A binder to this site on the pre-rRNA-processing protein TSR2 homolog from Pentapetalae had to reconcile two kinds of chemistry. The surface was largely helical, with aliphatic side chains that favor burial lying among glutamates, glutamines and arginines that need water or polar partners.

The target sequence was: MESIVKNGHNKVSTTLKKPEVAVSHLREGIALLLSRWNGLQMAVQNEWGGHDSLQKSHQLVLDIFSWFSQSKGTLYAEDLENLLHESLLLSFNTEIEDGSIEEVAEQLMIMHEEYLNRNHYSKGSA

The starting antibody Fv was: VH: QVQLQESGPGLVKPSETLSLTCTVSGFLPYNVEFHWVRQAPGKGLEWLGVILLEGASLVNTPFTSRLTISVDTSKNQFSLKLSSVTAADTAVYYCARQELSSLAHWGQGTLVTVSS VL: EIVLTQSPDFQSVTPKEKVTITCRASQSVRKSLHWYQQKPDQSPKLLIKHASTLQSGIPSRFSGSGSGTDFTLTINSLEAEDAATYYCQQDFLVAVTFGQGTKLEIK

Predicted complex (target, then binder):
């Protein structure tokens, strides 16, 4: 019976050190916020984007999360408003004109700012 | 009519895990939210977190390392697990259902005491 | 985090008086502010939703006003049964916060 002893560096399991908690926290917060957005939920419930309107709403969560994660300078609320407007129009055949796009964009920007501050807090505190 | 009822142990030892279940009856729309809120004796209301039926959840920032909220739709149950408890976690724990952007339905609350 | 600060923390009042409780938010919550009443050993009860909408079954002596950062709960002609602790709550963000509470006692 041959015993193998290798001189090498100990490897740390990547499954124990993922920052998934912080990432999923932001993505789940986006999902929760969109679940309160009456205009989007009406489009989903009435299948205005087709039979896969619910799946499209889940994709919108990922699209917003990806937009926040892109390497850019300053993120502007107007650009997020445009993203939301285009997504509702193109994916859900829905045009929202009641001011809720701007309100949702504001809420998302604040959520993202709190997410960034929490990450700084997590790094700098015990 | 919607009803919520918390259940769980009344006494938990320090450093152990507090586990609570909220049983919900009545109609559950697709986007319904369920919240956990606690109140230490003589203190105010403290929000712990929220969960959707599909499982998306958000935990209040101070609790992110030790609080898990989950749902079992087959039993209409929402659960809370709070690890590494101390005497500071002694409180009445409430589950509540959000309806049209307000917490209109609350359980009766259950007192959990953390003591040796 | 949106911090809600209520004023006063405590007030002792005479029946039939008008009572005003304020809630100030650290940033705008638009109209996403709600008021709750909690009597001893009871769960909180929703009084006012969306700053000014009276919840079904709540007496008309309760009213709410405000938008943005400054909100007011008013009890017109206080009754003995209104002795309780009152909380404001915002859900403009998904992360809910409550004010610290205002305790009303009847003289």
């Amino acid at each position: 019976m041959e015993s193998i002893v290798k001189n090498g560096h100990n490897k740390v399991s990547t499954t124990l050190k993922k920052p998934e908690v912080a990432v999923s926290h932001l993505r789940e917060g986006i999902a929760l916020l969109l679940s309160r957005w009456n205009g989007l939920q009406m489009a989903v419930q009435n299948e205005w984007g087709g039979h896969d309107s619910l799946q499209k709403s889940h994709q919108l969560v990922l699209d917003i999360f990806s937009w926040f994660s892109q390497s850019k300078g300053t993120l502007y609320a107007e650009d997020l408003e445009n993203l939301l407007h285009e997504s509702l129009l193109l994916s859900f055949n829905t045009e929202i004109e009641d001011g809720s796009i701007e309100e949702v964009a504001e809420q998302l920007m604040i959520m993202h700012e709190e997410y960034l501050n929490r990450n700084h807090y997590s790094k700098g505190s015990a | 009519q919607v009803q919520l009822q918390e259940s769980g142990p009344g006494l938990v030892k320090p450093s152990e895990t507090l586990s609570l279940t909220c049983t919900v009856s009545g109609f559950l729309p697709y986007n319904v939210e369920f919240h956990w809120v606690r109140q230490a004796p003589g203190k105010g209301l403290e929000w712990l977190g929220v969960i959707l039926l599909e499982g998306a959840s958000l935990v209040n920032t101070p609790f992110t390392s030790r609080l898990t909220i989950s749902v079992d739709t087959s039993k209409n149950q929402f659960s809370l697990k709070l690890s590494s408890v101390t005497a500071a976690d002694t409180a009445v724990y409430y589950c509540a259902r959000q309806e049209l952007s307000s917490l209109a339905h609350w359980g009766q609350g259950t007192l959990v005491t953390v003591s040796s | 985090e949106i911090v809600l600060t209520q004023s006063p923390d405590f007030q002792s009042v005479t029946p039939k008086e008008k009572v005003t409780i304020t809630c100030r938010a650290s940033q705008s919550v638009r109209k996403s502010l709600h008021w709750y009443q909690q009597k001893p050993d009871q769960s909180p009860k929703l009084l006012i939703k969306h700053a000014s909408t009276l919840q079904s079954g709540i007496p008309s002596r309760f009213s709410g006003s405000g938008s943005g950062t400054d909100f007011t709960l008013t009890i017109n002609s206080l009754e003995a049964e209104d002795a309780a602790t009152y909380y404001c709550q915002q859900d403009f963000l998904v992360a809910v916060t409550f004010g610290q509470g205002t305790k009303l006692e009847i003289k």

Variants were ranked step by step against the running best, initially the starting design. All structures and binding effects were computed estimates and would need confirmation by experiment. Numbering ran sequentially along each chain, and residues named without a chain label belong to the target.

Step 1 introduced heavy-chain H35Y/L52I/S57Y. The original histidine grazed Arg36, the leucine rested on Leu32 and Ser35, and the serine backbone hydrogen-bonded to Glu28. The predicted interface was plausibly about as stable as before, and the mutations were not kept. Heavy-chain Tyr35 hydrogen-bonded to Arg36, which also gained a salt bridge to light-chain Asp91, but the Ser35 packing and the Glu28 bond disappeared. Gains and losses may have canceled.

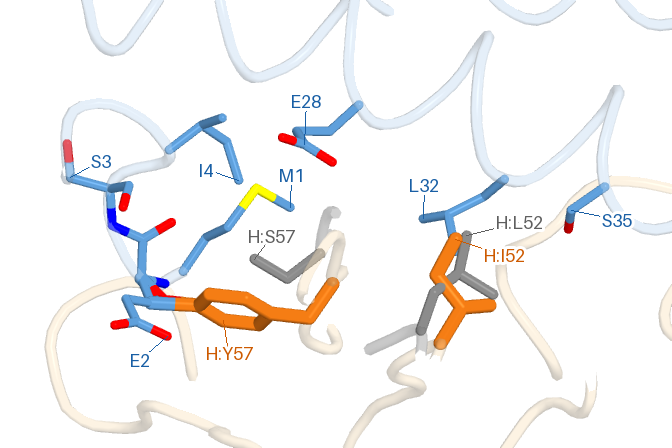
Heavy-chain L52I/S57Y near Ile4, Glu28, Leu32 and Ser35, with old side chains gray, new ones orange and target residues blue. Only one of the repeated predictions is pictured each time, with dashes for its possible hydrogen bonds; the text counts only contacts that most of the models share.

In step 2, light-chain R30H/F92Q replaced an arginine that lay against Glu103 and paired with Glu106, and a phenylalanine that covered Glu106 and Gln107 while bonding to the latter through its backbone. The change seemed to hurt predicted binding greatly. No reliable pose emerged, although giving up both a positive charge and an aromatic face beside this acidic helix was a plausible cause.

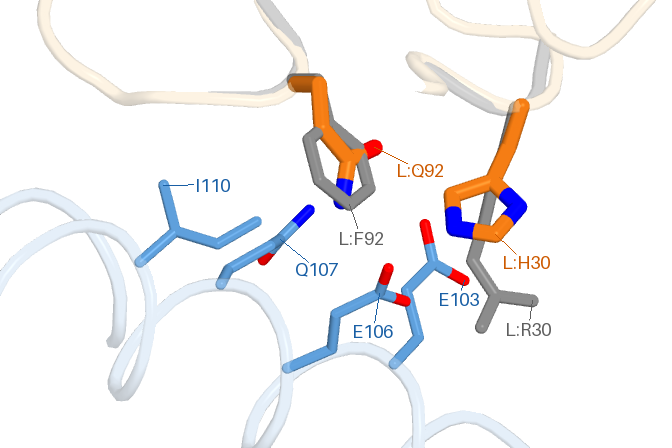
Light-chain R30H/F92Q, laid onto the earlier pose beside Glu103, Glu106 and Gln107.

Step 3 combined heavy-chain L58S, at a leucine resting on His25, with light-chain F92W, at the ring over Glu106 and Gln107. With these engineered in, the target was expected to find the binder a far looser partner. The variant could not be placed confidently. Tryptophan may have been too bulky, but its effect was inseparable from that of the serine.

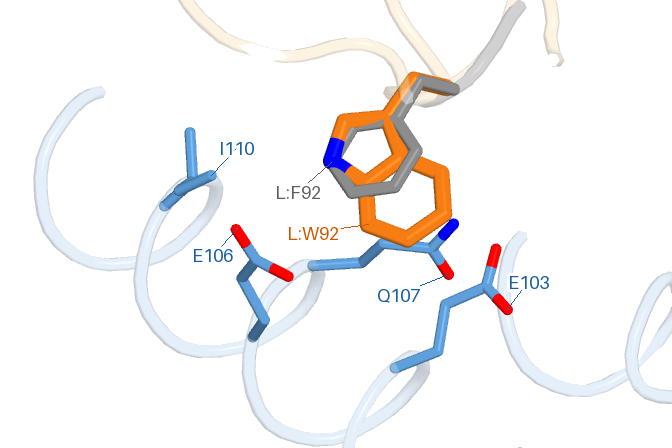
Light-chain F92W, overlaid on the earlier pose near Glu106, Gln107 and Ile110.

Step 4 made heavy-chain A56K/L58I and light-chain R30A. The original alanine lay at the fringe of Glu28, Ala31 and Leu32, the leucine met His25, and the arginine engaged Glu103 and Glu106. As modeled, the combination appeared to impair binding severely. Its geometry was uncertain, but alanine could not have kept the Glu106 salt bridge, and lysine may have crowded the helix around Glu28.

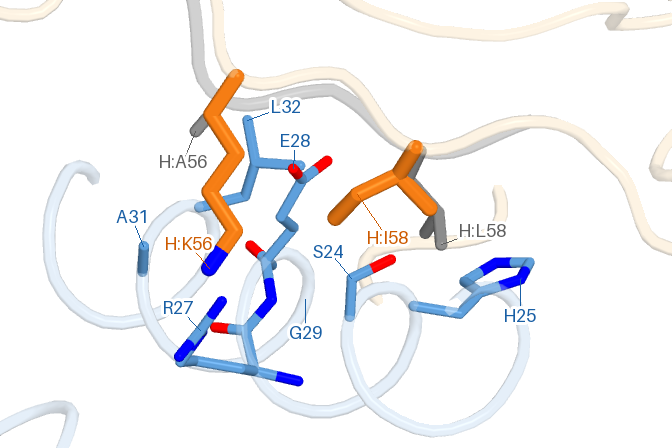
Heavy-chain A56K/L58I, placed in the earlier pose near His25, Glu28, Ala31 and Leu32.

In step 5, heavy-chain L58N and light-chain D91S altered the leucine on His25 and an aspartate whose backbone bonded to Arg36. The computed interface was plausibly far less stable, and no dependable structure was obtained. Because serine could in principle make the same backbone bond, the cost may have come from lost negative charge near Arg36 or from the polar replacement of leucine.

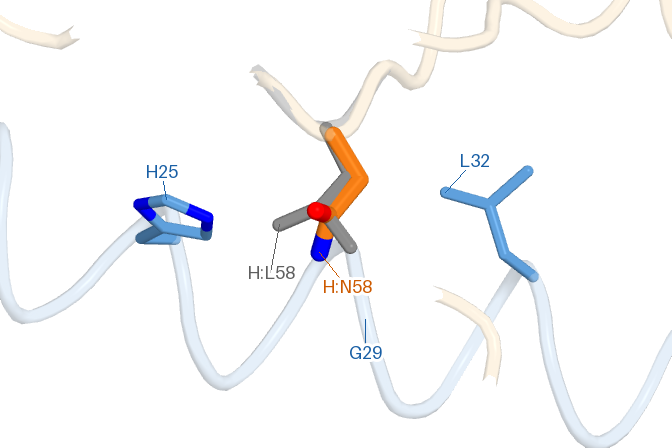
Heavy-chain L58N, superimposed on the earlier pose with His25, Gly29 and Leu32.

Step 6 paired heavy-chain L52I/L58S, changing the leucine on Leu32 and Ser35 and the one on His25. This seemed to hurt predicted binding, and the pose was unresolved. Heavy-chain L52I had been tolerated in step 1, which cast suspicion on the serine, although the accompanying mutations there could have masked a cost.

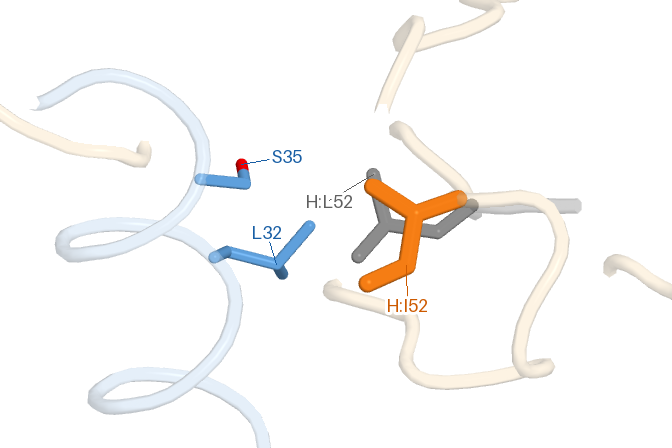
Heavy-chain L52I beside Leu32 and Ser35.

Step 7 brought heavy-chain L52F to the contact with Leu32 and Ser35, and light-chain F92V to the contact with Glu106 and Gln107. So engineered, the binder was predicted to be a much looser partner. Without a trustworthy pose, one reading was that phenylalanine overfilled the first position while valine fell short at the second.

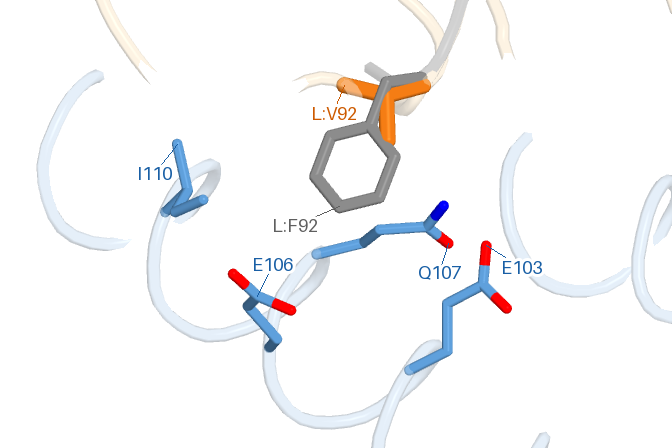
Light-chain F92V, laid onto the earlier pose near Glu103, Glu106 and Gln107.

Step 8 comprised heavy-chain A56E and light-chain Q27I/V96R. The old residues made only glancing contacts: alanine with Glu28, Ala31 and Leu32, glutamine with Ile110 and Glu114, and valine with Arg36. The modeled set appeared to impair binding. No new contacts could be assigned, but repulsion was possible, since glutamate was introduced near Glu28 and arginine near Arg36.

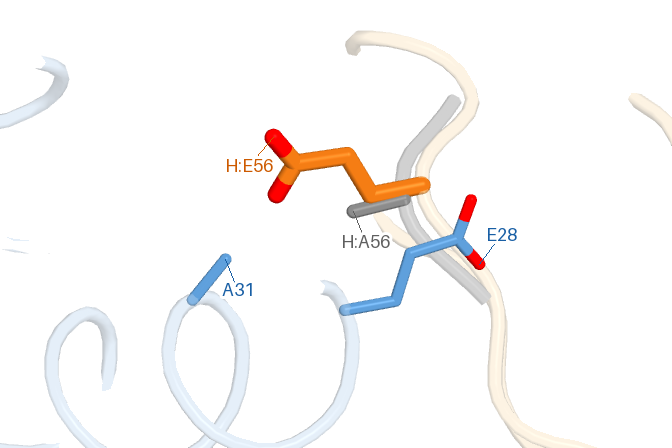
Heavy-chain A56E, overlaid on the earlier pose beside Glu28 and Ala31.

In step 9, light-chain R30L/F92L/L93F changed the arginine on Glu103 and Glu106, the phenylalanine on Glu106 and Gln107, and a leucine lying against Ile110. The predicted interface was plausibly much less stable, with no well-defined arrangement. Hydrophobicity alone apparently could not substitute for the charge and shapes that had faced this helix.

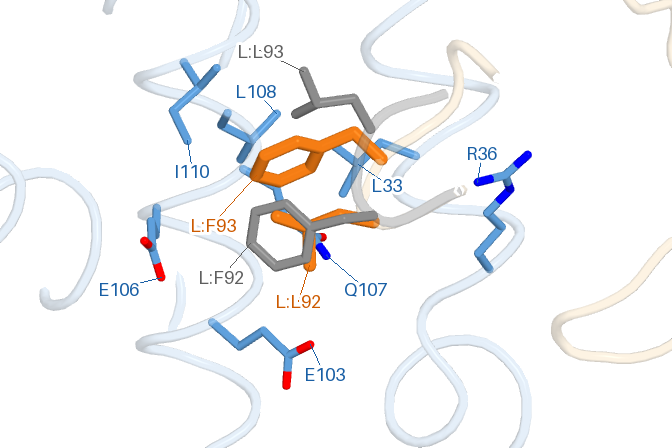
Light-chain F92L/L93F, placed in the earlier pose near Arg36, Glu106, Gln107 and Ile110.

Step 10 introduced heavy-chain L52Y/E54D, at the leucine on Leu32 and Ser35 and at a glutamate with no persistent target contact. The change seemed to hurt computed binding badly, so the starting design remained the running best. The pose was uncertain, but together with step 7 the result suggested limited room for a ring at heavy-chain position 52, though neither step isolated it.

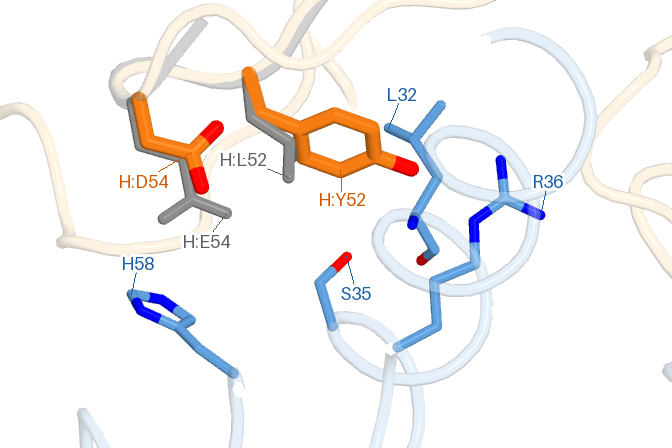
Heavy-chain L52Y/E54D, superimposed on the earlier pose with Leu32, Ser35 and His58.

Step 11 combined heavy-chain V50L, at a valine resting on Leu32, with light-chain V96F, at a valine that just reached Arg36. With both in place, the target was expected to find the binder a tighter partner, and the variant became the running best. The new leucine still met Leu32 and the ring only brushed Arg36, but the pose shifted. Heavy-chain Tyr30 gained packing against Val44, and the light-chain Val94 backbone bonded to Arg36. Meanwhile, heavy-chain Leu52 drew away from Ser35, and the backbone bonds from heavy-chain Ser57 to Glu28 and light-chain Asp91 to Arg36 were lost. Contacts at the mutated positions did not explain the gain, which may have come from added bulk reseating the binder.

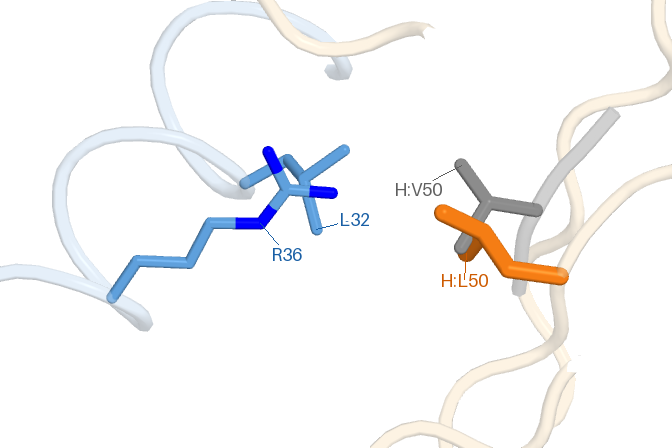
Heavy-chain V50L beside Leu32 and Arg36.

On that background, step 12 made heavy-chain L50V/L58A/S101N. The first leucine lay against Leu32, the second now only skimmed it, and the serine lightly touched Arg36. The modeled combination appeared to enhance binding and was carried forward, with light-chain Phe96 retained. The restored valine kept the Leu32 contact, the alanine remained marginal, and the asparagine hydrogen-bonded to the Arg36 backbone. Elsewhere, heavy-chain Glu33 bonded to Ser35, heavy-chain Glu54 bonded to the target's His58, and heavy-chain Ala56 settled against Glu28. The longer reach of asparagine was a plausible contributor, although no mutation could be credited alone. A large side chain at heavy-chain position 58 seemed dispensable in this pose.

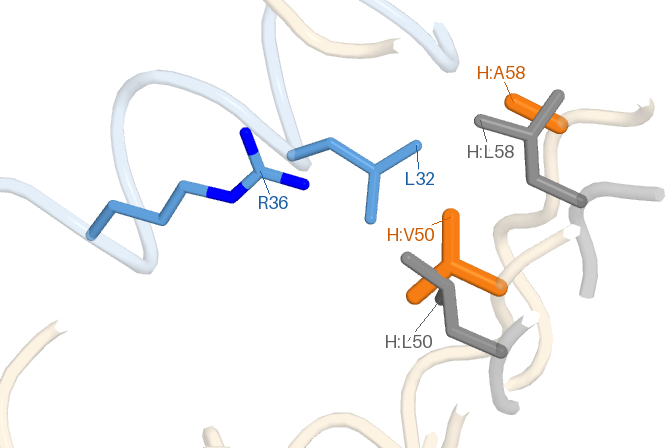
Heavy-chain L50V/L58A with Leu32 and Arg36.

Step 13 tested light-chain D91G/F96L. In the running best, the aspartate lay at the edge of Arg36 and the phenylalanine was by now packed against it. The computed interface was plausibly far less stable, and the binder had no convincing placement. An acid and an aromatic ring both suit a guanidinium group, so losing either could have mattered, as could the flexibility of glycine.

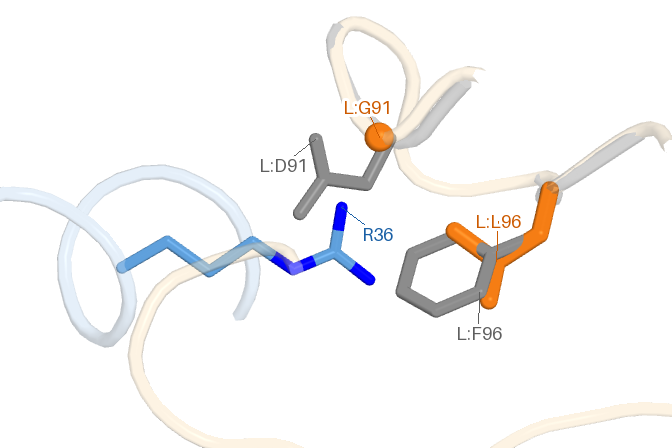
Light-chain D91G/F96L, laid onto the earlier pose around Arg36.

In step 14, heavy-chain V50T and light-chain L93H/F96H replaced the valine on Leu32, the ring on Arg36, and the leucine that met Ile110 and bonded through its backbone to Arg36. The change seemed to hurt predicted binding sharply. The structure was unreliable, but every replacement was more polar and probably less suited to burial.

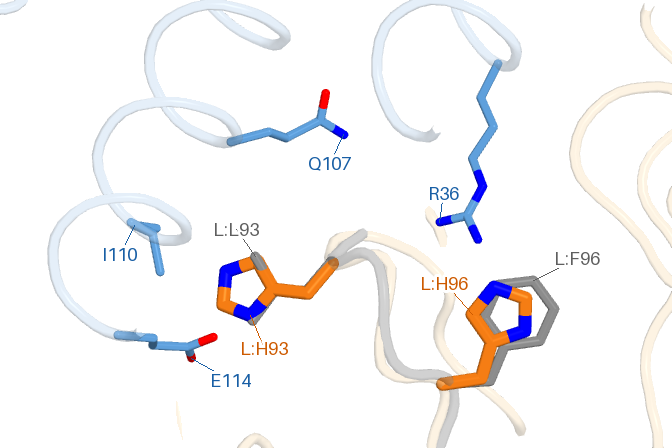
Light-chain L93H/F96H, overlaid on the earlier pose near Arg36, Gln107 and Ile110.

Step 15 joined heavy-chain S57T to light-chain L93E/V94E. The serine grazed Glu28 and Leu32, the leucine met Ile110, and the valine nestled against Gly29, Leu32 and Leu33. Both light-chain residues also bonded to Arg36 through their backbones. So modified, the binder was predicted to be a far looser partner, and the variant was set aside. No firm pose resulted, but burying carboxylates against nonpolar residues, near Glu114, was likely to be costly.

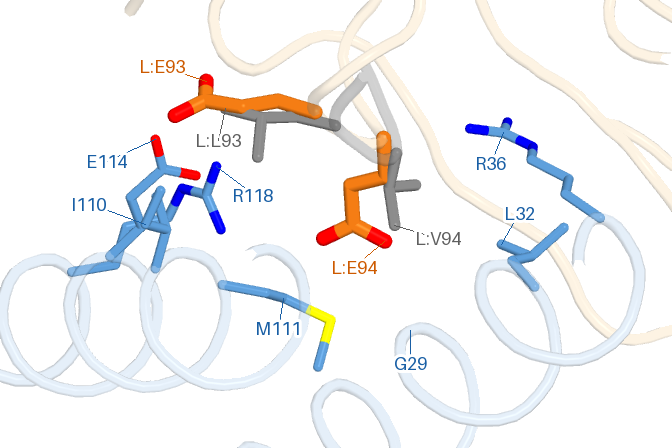
Light-chain L93E/V94E, placed in the earlier pose near Leu32, Arg36, Ile110 and Glu114.

The overall best design came from step 12 and differed from the start by heavy-chain L58A/S101N and light-chain V96F. It ranked far above the start, and its interface was predicted with moderate confidence.

Its sequence was: VH: QVQLQESGPGLVKPSETLSLTCTVSGFLPYNVEFHWVRQAPGKGLEWLGVILLEGASAVNTPFTSRLTISVDTSKNQFSLKLSSVTAADTAVYYCARQELNSLAHWGQGTLVTVSS VL: EIVLTQSPDFQSVTPKEKVTITCRASQSVRKSLHWYQQKPDQSPKLLIKHASTLQSGIPSRFSGSGSGTDFTLTINSLEAEDAATYYCQQDFLVAFTFGQGTKLEIK

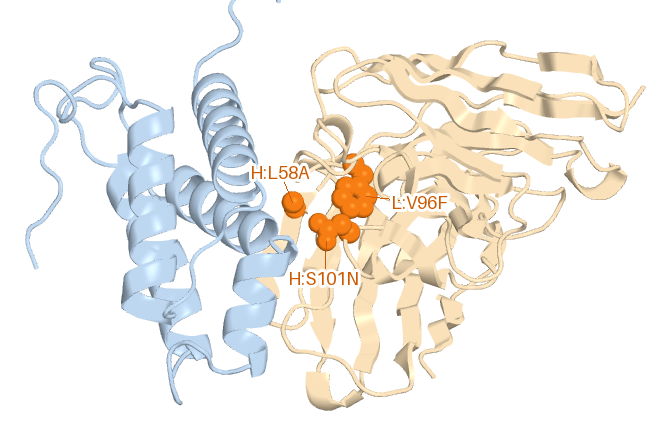
The whole final complex, with the target pale blue, the binder pale orange and side chains differing from the start as orange spheres.

Taken together, the predictions favored surrounding Arg36 with complementary groups: a carboxylate at heavy-chain Glu33, a ring at light-chain Phe96, the backbones of light-chain Leu93 and Val94, and an amide at heavy-chain Asn101 that reached the target's main chain. Around Leu32 they favored modest aliphatic side chains, supplied by heavy-chain Val50 and Leu52 and light-chain Val94. The helix from Glu103 to Ile110 was best matched by a cation, a phenyl ring and an aliphatic group, at light-chain Arg30, Phe92 and Leu93. Heavy-chain Tyr30, Asn31 and Glu54 extended the interface through hydrogen bonds to the target's Gln41, Ser35 and His58, respectively.

Because mutations always came in groups, the liabilities remained inferences. The predictions disfavored variants that replaced light-chain Arg30, Asp91 or Phe92, put a ring at heavy-chain position 52 or a charge at heavy-chain position 56, or brought polar or charged side chains to light-chain positions 93, 94 and 96.